# Editing an antibody Fv against Francisella HipA N-terminal subdomain 1 domain-containing protein

Target sequence: MSNQLNVHLKDIHIGYLKKQGSKLSFNYSKEYLDLENAQPISISIPLSEIEYEHNVVHPFFSGLLPDEPARSRLAKYLHISNKNTFELLKAIGGECSI

Starting Fv, with each chain numbered sequentially: VH: EVQLQESGAELMKPGASVKISCKATGYDITLYDMEWIKQRPGHSLEWIGEINPGTGRTYYNEKVKGKVTFTADASSNTAYMQLSSLTSEDSAVYYCARLLGRGNYWGQGTTLTVSS VL: DIELTQSPATLSVTPGDSVSLSCRASQSVSDYLHWYQQKSHESPRLLIKYADQLVSGIPSRFSGSGSGTDFTLSINSVETEDFGVYFCQQGKKAPTTFGGGTKLDIK

The predicted pose of the binder on its target:
Amino acid sequence: MSNQLNVHLKDIHIGYLKKQGSKLSFNYSKEYLDLENAQPISISIPLSEIEYEHNVVHPFFSGLLPDEPARSRLAKYLHISNKNTFELLKAIGGECSI
Amino acid sequence: EVQLQESGAELMKPGASVKISCKATGYDITLYDMEWIKQRPGHSLEWIGEINPGTGRTYYNEKVKGKVTFTADASSNTAYMQLSSLTSEDSAVYYCARLLGRGNYWGQGTTLTVSS
Amino acid sequence: DIELTQSPATLSVTPGDSVSLSCRASQSVSDYLHWYQQKSHESPRLLIKYADQLVSGIPSRFSGSGSGTDFTLSINSVETEDFGVYFCQQGKKAPTTFGGGTKLDIK
């Protein structure tokens, strides 16, 4: 789906990053939540079935991108807006690795 | 085998405070959130909130804000819920539960009776 | 908060009957809907997770279906040990919420 990215920790699929309009959301996968030794991706995003919303999700995922000025150079190289975290993450790999 | 053992029934007067314990065996409580659920007689289950015993993070249902405090002691593998300023509306059975992971585990319930 | 409305409130049946219990959510919970059984003076017991996944150790006469807002728990050929109260629970949005319950009584 063009508005959804799979999120991985190493080789393990942990959940889905979604875009709706300008807002990001994140869910852990059911399979990940059932693992005995699952680790949350962040202290601010504990293991839960809930859909995490933009104010929690955006700071974490935007932090995976390079800091400025490198982020702007990457965006320019890829012909993508440097304000669009989702599209920058999508362009880097089509998936989100942590 | 995972088990959650709650403290015994409590008979309390209005205005008092009470602390209910939930001791886990068979797993380390710091690995999962501990949920707390209230059930008044003849009513459904009401989620009170949760604590992550590993980080100390708490999240309370807005309806119980200021009424309830969660704590945990990793060394005794025990979670606690304190209720303050008790009223008759607090009379209920209180459960601790672990809802995520490979199992779904509930304590046996602690009956709290608040009467004048 | 997402409200879960269960119907009927009480269902009286004879052992051997097949029944369906309804849970309706006030907004979509996708398939993050779980079913519990609670017998008198006991803690809840998980029967079905994620709308339709039978929990290990639960008899196959129990099944679940639905997605979004409308969910059903079915019991084929009710047995005497099945009498009690059944609750649905959603985990999609905080705070997690439970339905009002359906009491399954012997006729």
């Amino acid at each position: 789906m063009s508005n959804q990215l799979n999120v991985h920790l190493k080789d393990i699929h942990i959940g889905y990053l979604k875009k709706q309009g300008s807002k990001l959301s994140f869910n852990y996968s059911k399979e990940y939540l059932d693992l005995e030794n699952a680790q949350p991706i962040s202290i601010s995003i504990p293991l839960s079935e809930i859909e995490y919303e933009h104010n929690v999700v955006h700071p974490f995922f935007s932090g995976l991108l390079p800091d400025e000025p490198a982020r702007s150079r990457l965006a320019k190289y890829l012909h993508i807006s440097n304000k669009n975290t989702f599209e920058l993450l999508k362009a880097i790999g089509g998936e989100c690795s942590i | 085998e995972v088990q959650l053992q709650e403290s015994g029934a409590e008979l309390m007067k209005p205005g008092a405070s009470v602390k209910i314990s939930c001791k886990a065996t068979g797993y380390d409580i710091t690995l999962y959130d501990m949920e707390w659920i209230k059930q008044r007689p003849g009513h459904s289950l009401e989620w009170i909130g949760e604590i992550n015993p590993g980080t100390g993070r708490t999240y309370y249902n807005e309806k119980v804000k200021g009424k309830v405090t969660f704590t945990a002691d990793a060394s005794s593998n025990t979670a606690y819920m304190q209720l303050s300023s008790l009223t008759s509306e607090d009379s209920a059975v209180y459960y601790c539960a672990r809802l995520l992971g490979r199992g779904n585990y509930w304590g046996q319930g602690t009956t709290l009776t608040v009467s004048s | 908060d997402i409200e879960l409305t269960q119907s009927p409130a009480t269902l009286s049946v004879t052992p051997g009957d097949s029944v369906s219990l309804s849970c309706r959510a006030s907004q979509s919970v996708s398939d993050y809907l779980h079913w519990y059984q609670q017998k008198s003076h006991e803690s809840p017991r998980l029967l079905i997770k994620y709308a339709d996944q039978l929990v290990s150790g639960i008899p196959s006469r129990f099944s679940g279906s639905g997605s979004g807002t409308d969910f059903t728990l079915s019991i084929n050929s009710v047995e005497t040990e099945d009498f009690g109260v059944y609750f649905c629970q959603q985990g999609k949005k905080a705070p997690t919420t439970f339905g009002g319950g359906t009491k399954l009584d012997i006729k």

All structures and binding outcomes here are computed predictions, and none has been measured.

## Step 1

What do heavy-chain R102Y and light-chain D31E do to the starting design, our first incumbent?

The variant comes out far behind in the prediction. Light-chain D31 forms a salt bridge with target K30, while heavy-chain R102 grazes target D34 and E36. Glutamate keeps the charge but reaches further, and tyrosine removes a positive charge near two acids. Either could matter, but the variant has no reliable pose to inspect.

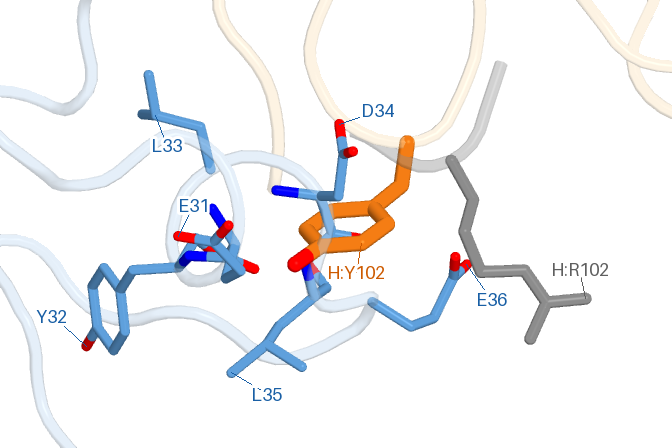
Heavy-chain R102Y near target D34 and E36, with the old side chain gray, the new one orange and target residues blue. Each close-up shows one of several predicted models, with close polar atoms joined by dashes; the description keeps to bonds found in a majority of the models.

## Step 2

How do heavy-chain R57K and light-chain D31L fare?

By the model, this pair is far less likely to bind, and its pose is uncertain. Heavy-chain R57 rests against target P46, and lysine is a mild substitute. Leucine cannot form the salt bridge with target K30, making D31L the likelier culprit.

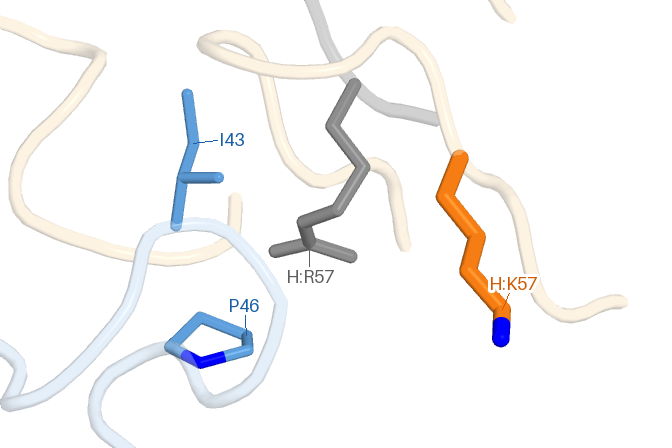
Heavy-chain R57K with target I43 and P46.

## Step 3

What follows from heavy-chain R57L and light-chain K92L?

They come out about level in the prediction, so the incumbent stays. Heavy-chain L57 loses the contact with target P46, and light-chain L92, like the lysine, only brushes target E49, I50 and E51. Neither original side chain seems essential here.

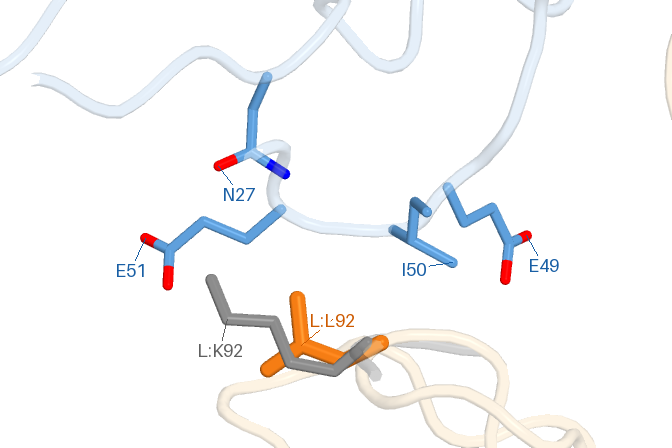
Light-chain K92L with target N27, E49, I50 and E51.

## Step 4

Where do heavy-chain L100Y and light-chain Y50L leave the design?

It falls far behind in the prediction, with no dependable pose. In the incumbent, heavy-chain L100 lies against target L47, S48 and E49, where a ring might crowd. Light-chain Y50 touches target K30 and hydrogen-bonds to E49, a bond leucine's side chain cannot make.

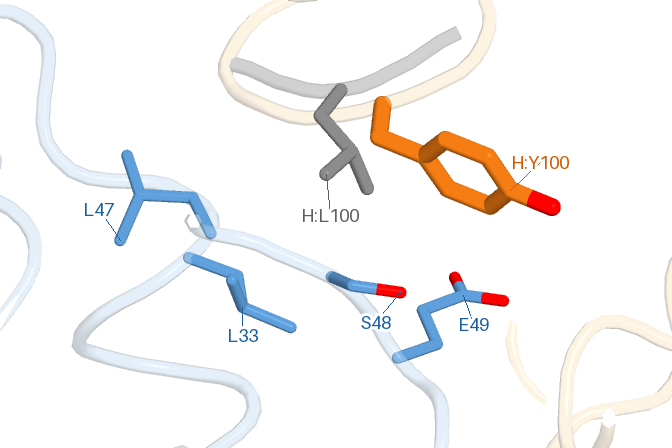
Heavy-chain L100Y with target L33, L47, S48 and E49.

## Step 5

What happens with heavy-chain Y32L plus light-chain D31G and G91N?

The model makes binding far less likely and settles on no pose. Heavy-chain Y32 and light-chain G91 only skim the target, whereas glycine at light-chain 31 removes the partner of target K30. Three replacements of D31 have now fared badly, though none was tested alone.

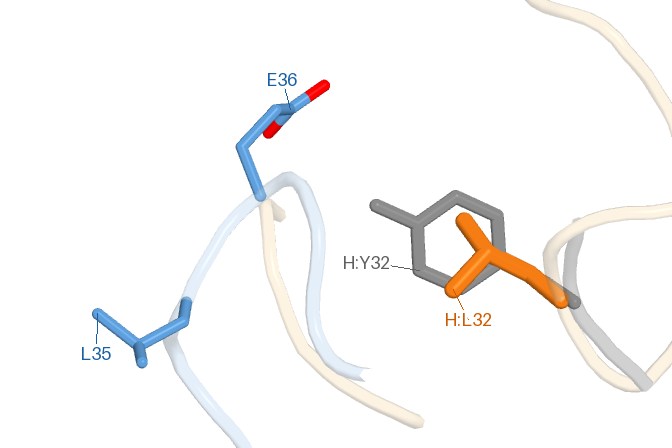
Heavy-chain Y32L with target L35 and E36.

## Step 6

How do light-chain Y50W, G91K and K92Y compare with the incumbent?

They come out behind in the prediction. Tryptophan lacks the hydroxyl that tyrosine offers target E49, and the other edits add bulk near target E49 and I50. Without a trustworthy pose, crowding remains a guess.

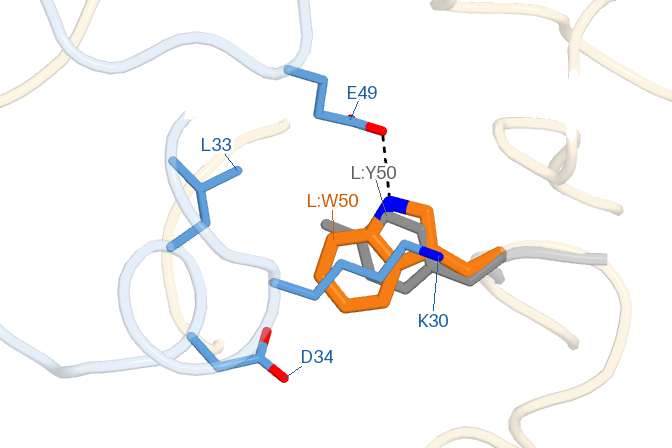
Light-chain Y50W with target K30, L33, D34 and E49.

## Step 7

What comes of heavy-chain D33F and L100R with light-chain T96K?

This variant comes out far ahead in the prediction and becomes the incumbent, carrying all three edits forward. Heavy-chain D33 hardly reached target L47, but F33 nestles against target P46, S48, I50 and Y52, a largely nonpolar patch that should suit a ring better than a charge.

Heavy-chain R100 forms a salt bridge with target E49, and R102 gains a hydrogen bond to the target's D34 backbone. Light-chain K96 just brushes target I50. This step cannot divide the credit.

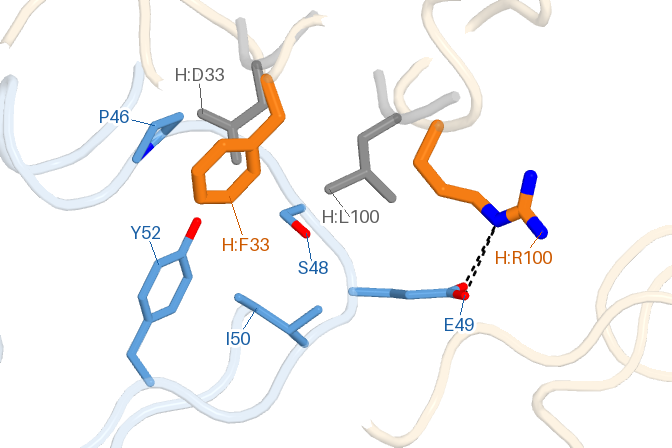
Heavy-chain D33F and L100R with target P46, S48, E49, I50 and Y52.

## Step 8

What is the effect of heavy-chain L31V and F33V?

Binding is less likely, by the model. Heavy-chain V31 keeps the contact with target P40 and the backbone hydrogen bond to L47. Heavy-chain V33 still touches target P46 and S48 but loses I50 and Y52, so the missing ring probably explains the decline.

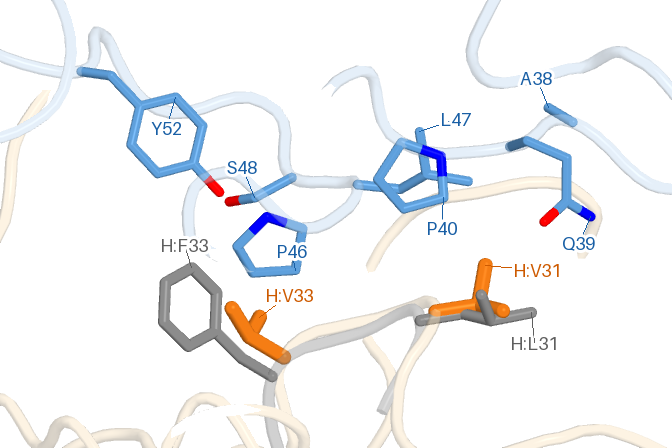
Heavy-chain F33V and L31V with target P40, P46, L47, S48 and Y52.

## Step 9

How does the design respond to heavy-chain R100L and light-chain V55T?

It comes out ahead in the prediction, and both edits pass into the new incumbent. The restored heavy-chain L100 trades the salt bridge with target E49 for packing against target L33 and S48. Light-chain 55 has no lasting contact either way. Leucine may simply fit better, and the salt bridge appears dispensable.

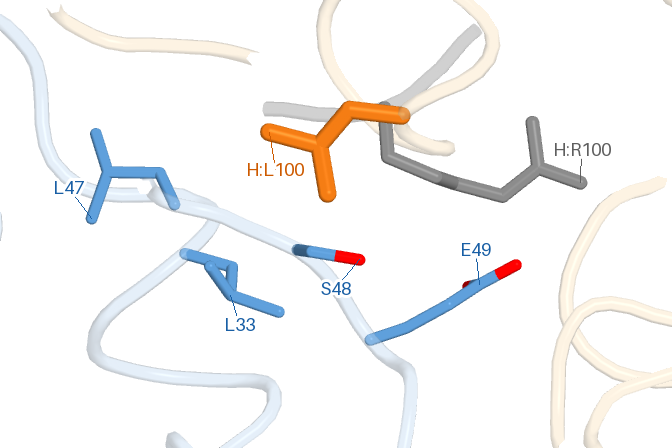
Heavy-chain R100L with target L33, L47, S48 and E49.

## Step 10

What about heavy-chain G54Y with light-chain Y32D and K92L?

The model rates this set far less likely to bind and finds no convincing pose. Light-chain Y32D replaces a ring lying against target K30 and E49 with an acid that could repel E49. Heavy-chain G54Y adds bulk near target I43. K92L, tolerated earlier, is less suspect.

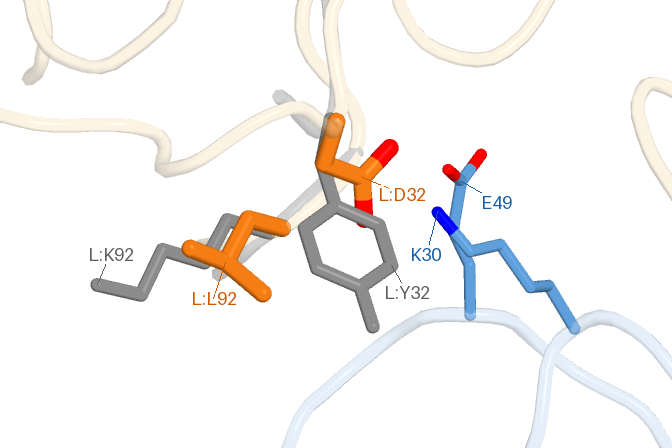
Light-chain K92L and Y32D with target K30 and E49.

## Step 11

How do heavy-chain Y32I and light-chain Y32H and H34K turn out?

The prediction puts them behind the incumbent. Heavy-chain I32 still touches target L47, but light-chain H32 loses target K30. Light-chain K34 turns a hydrogen bond with target E49 into a salt bridge, while light-chain Y50 and K92 lose their hydrogen bonds to target E49 and E51. The added charge apparently does not repay these losses.

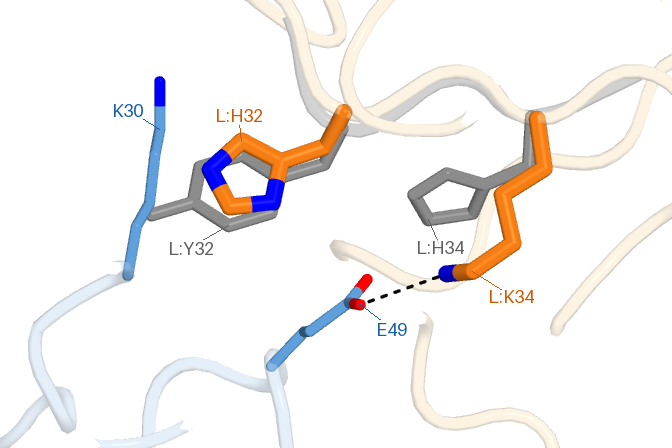
Light-chain Y32H and H34K with target K30 and E49.

## Step 12

What do heavy-chain Y32F, F33W and L99F bring?

They come out far behind in the prediction. Heavy-chain W33 keeps target P46 and bonds to the L47 backbone but loses S48 and Y52. Heavy-chain F32 shifts from target L47 to E36, and F99 makes no lasting contact. Despite a new salt bridge from heavy-chain R98 to target E36, heavy-chain L31 and N52 lose their hydrogen bonds, suggesting that the extra bulk displaces the loops.

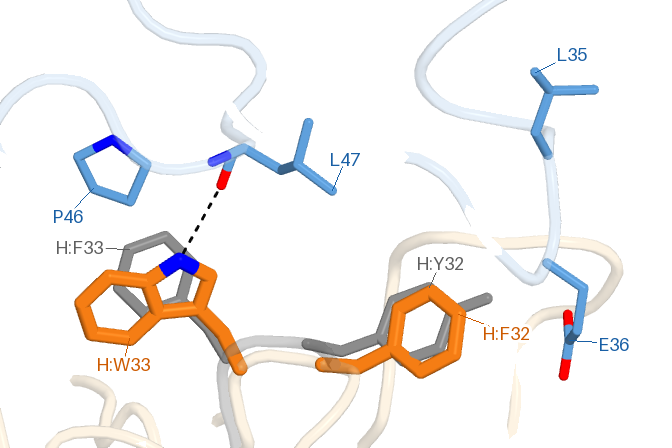
Heavy-chain F33W and Y32F with target L35, E36, P46 and L47.

## Step 13

What changes with heavy-chain L31I and L99I?

The variant is about as likely to bind, by the model, and the incumbent stays. Heavy-chain I31 preserves the contact with target P40 and the backbone bond to L47, which does not require a particular side chain. Heavy-chain I99 loses only a glancing contact with target E49.

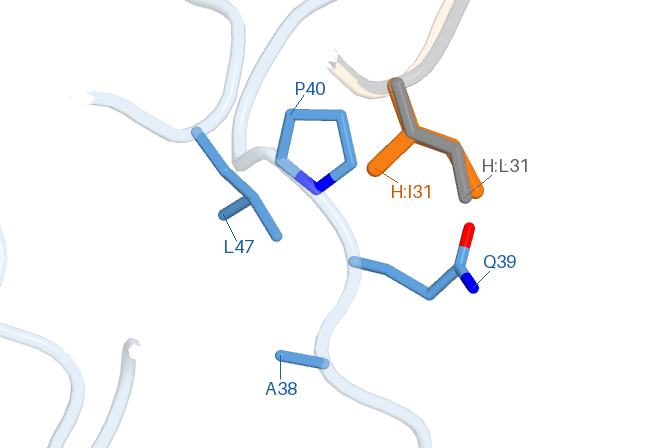
Heavy-chain L31I with target A38, Q39, P40 and L47.

## Step 14

Where do heavy-chain Y32W and light-chain K49M land?

They draw roughly level in the prediction and are not kept. Heavy-chain W32 touches target L33 as well as L47, while heavy-chain L100 loses its packing. Light-chain M49 gives up the framework salt bridge to target D34, but heavy-chain R102 forms one instead. Gains and losses may cancel.

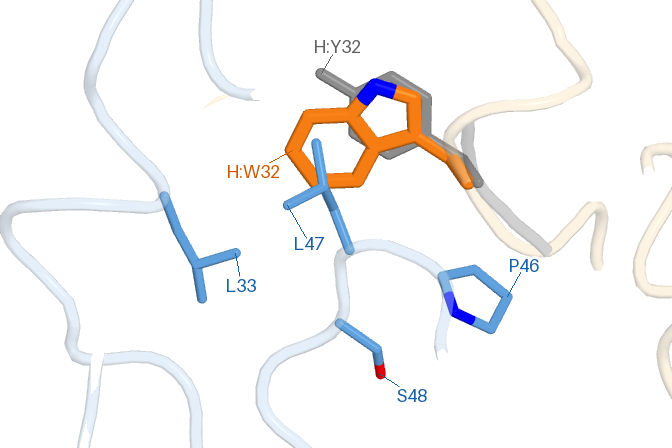
Heavy-chain Y32W with target L33, P46, L47 and S48.

## Step 15

What results from heavy-chain Y32I, T55F and R57L?

By the model, binding becomes far less likely. Heavy-chain F55 adds target P40 to the threonine's contact with I43, and heavy-chain L57 reaches target P46. However, heavy-chain I32 loses target L47, and heavy-chain L31 loses both P40 and its backbone bond. The new nonpolar contacts seem to come at the expense of the existing fit.

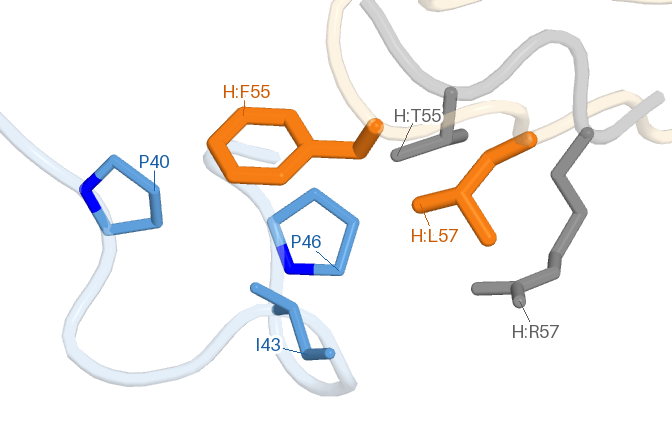
Heavy-chain T55F and R57L with target P40, I43 and P46.

## Step 16

How do heavy-chain N52L and light-chain A94G perform?

The pair comes out behind in the prediction. Heavy-chain L52 still touches target P46 but cannot make asparagine's hydrogen bond to the I43 backbone. Heavy-chain R57 takes over that bond, yet heavy-chain L31 and Y32 lose their hold on target L47. Light-chain 94 only grazes target I50 either way, so N52L is the likelier cause.

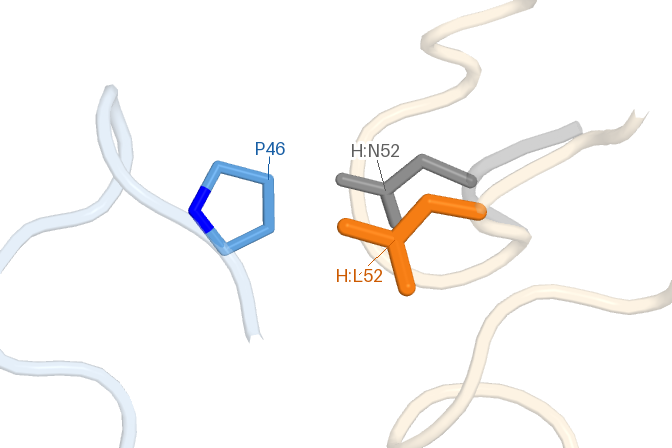
Heavy-chain N52L with target P46.

## What the predictions favor

The best design is the incumbent from step 9, which comes out far ahead of the start in the prediction and has a confidently modelled interface. Its net edits are heavy-chain D33F and light-chain V55T and T96K.

Final sequence: VH: EVQLQESGAELMKPGASVKISCKATGYDITLYFMEWIKQRPGHSLEWIGEINPGTGRTYYNEKVKGKVTFTADASSNTAYMQLSSLTSEDSAVYYCARLLGRGNYWGQGTTLTVSS VL: DIELTQSPATLSVTPGDSVSLSCRASQSVSDYLHWYQQKSHESPRLLIKYADQLTSGIPSRFSGSGSGTDFTLSINSVETEDFGVYFCQQGKKAPKTFGGGTKLDIK

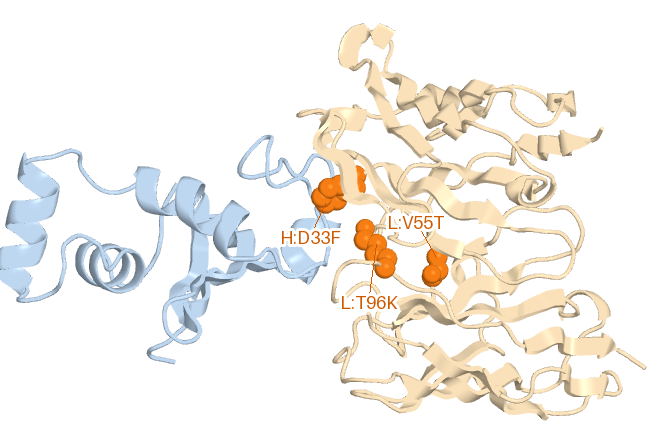
The final complex, with the target pale blue, the binder pale orange and side chains that differ from the start as orange spheres.

On the heavy chain, the predictions favor phenylalanine at 33 against target P46, S48 and Y52, and leucine at 100 against target L33 and S48. They also favor leucine or isoleucine at 31 beside target P40, tyrosine or tryptophan at 32 against target L47, and asparagine at 52 bonding to the target's I43 backbone.

On the light chain, they favor aspartate at 31 for target K30, with Y32, H34 and Y50 surrounding target E49. Target D34 keeps a positive partner, either light-chain K49 or heavy-chain R102.

Since every step combined edits, these preferences are inferences. The predictions argue against shrinking or enlarging heavy-chain F33, putting rings at heavy-chain 54 or 55, replacing light-chain D31, and trading the packing and hydrogen bonds around target E49 for extra salt bridges.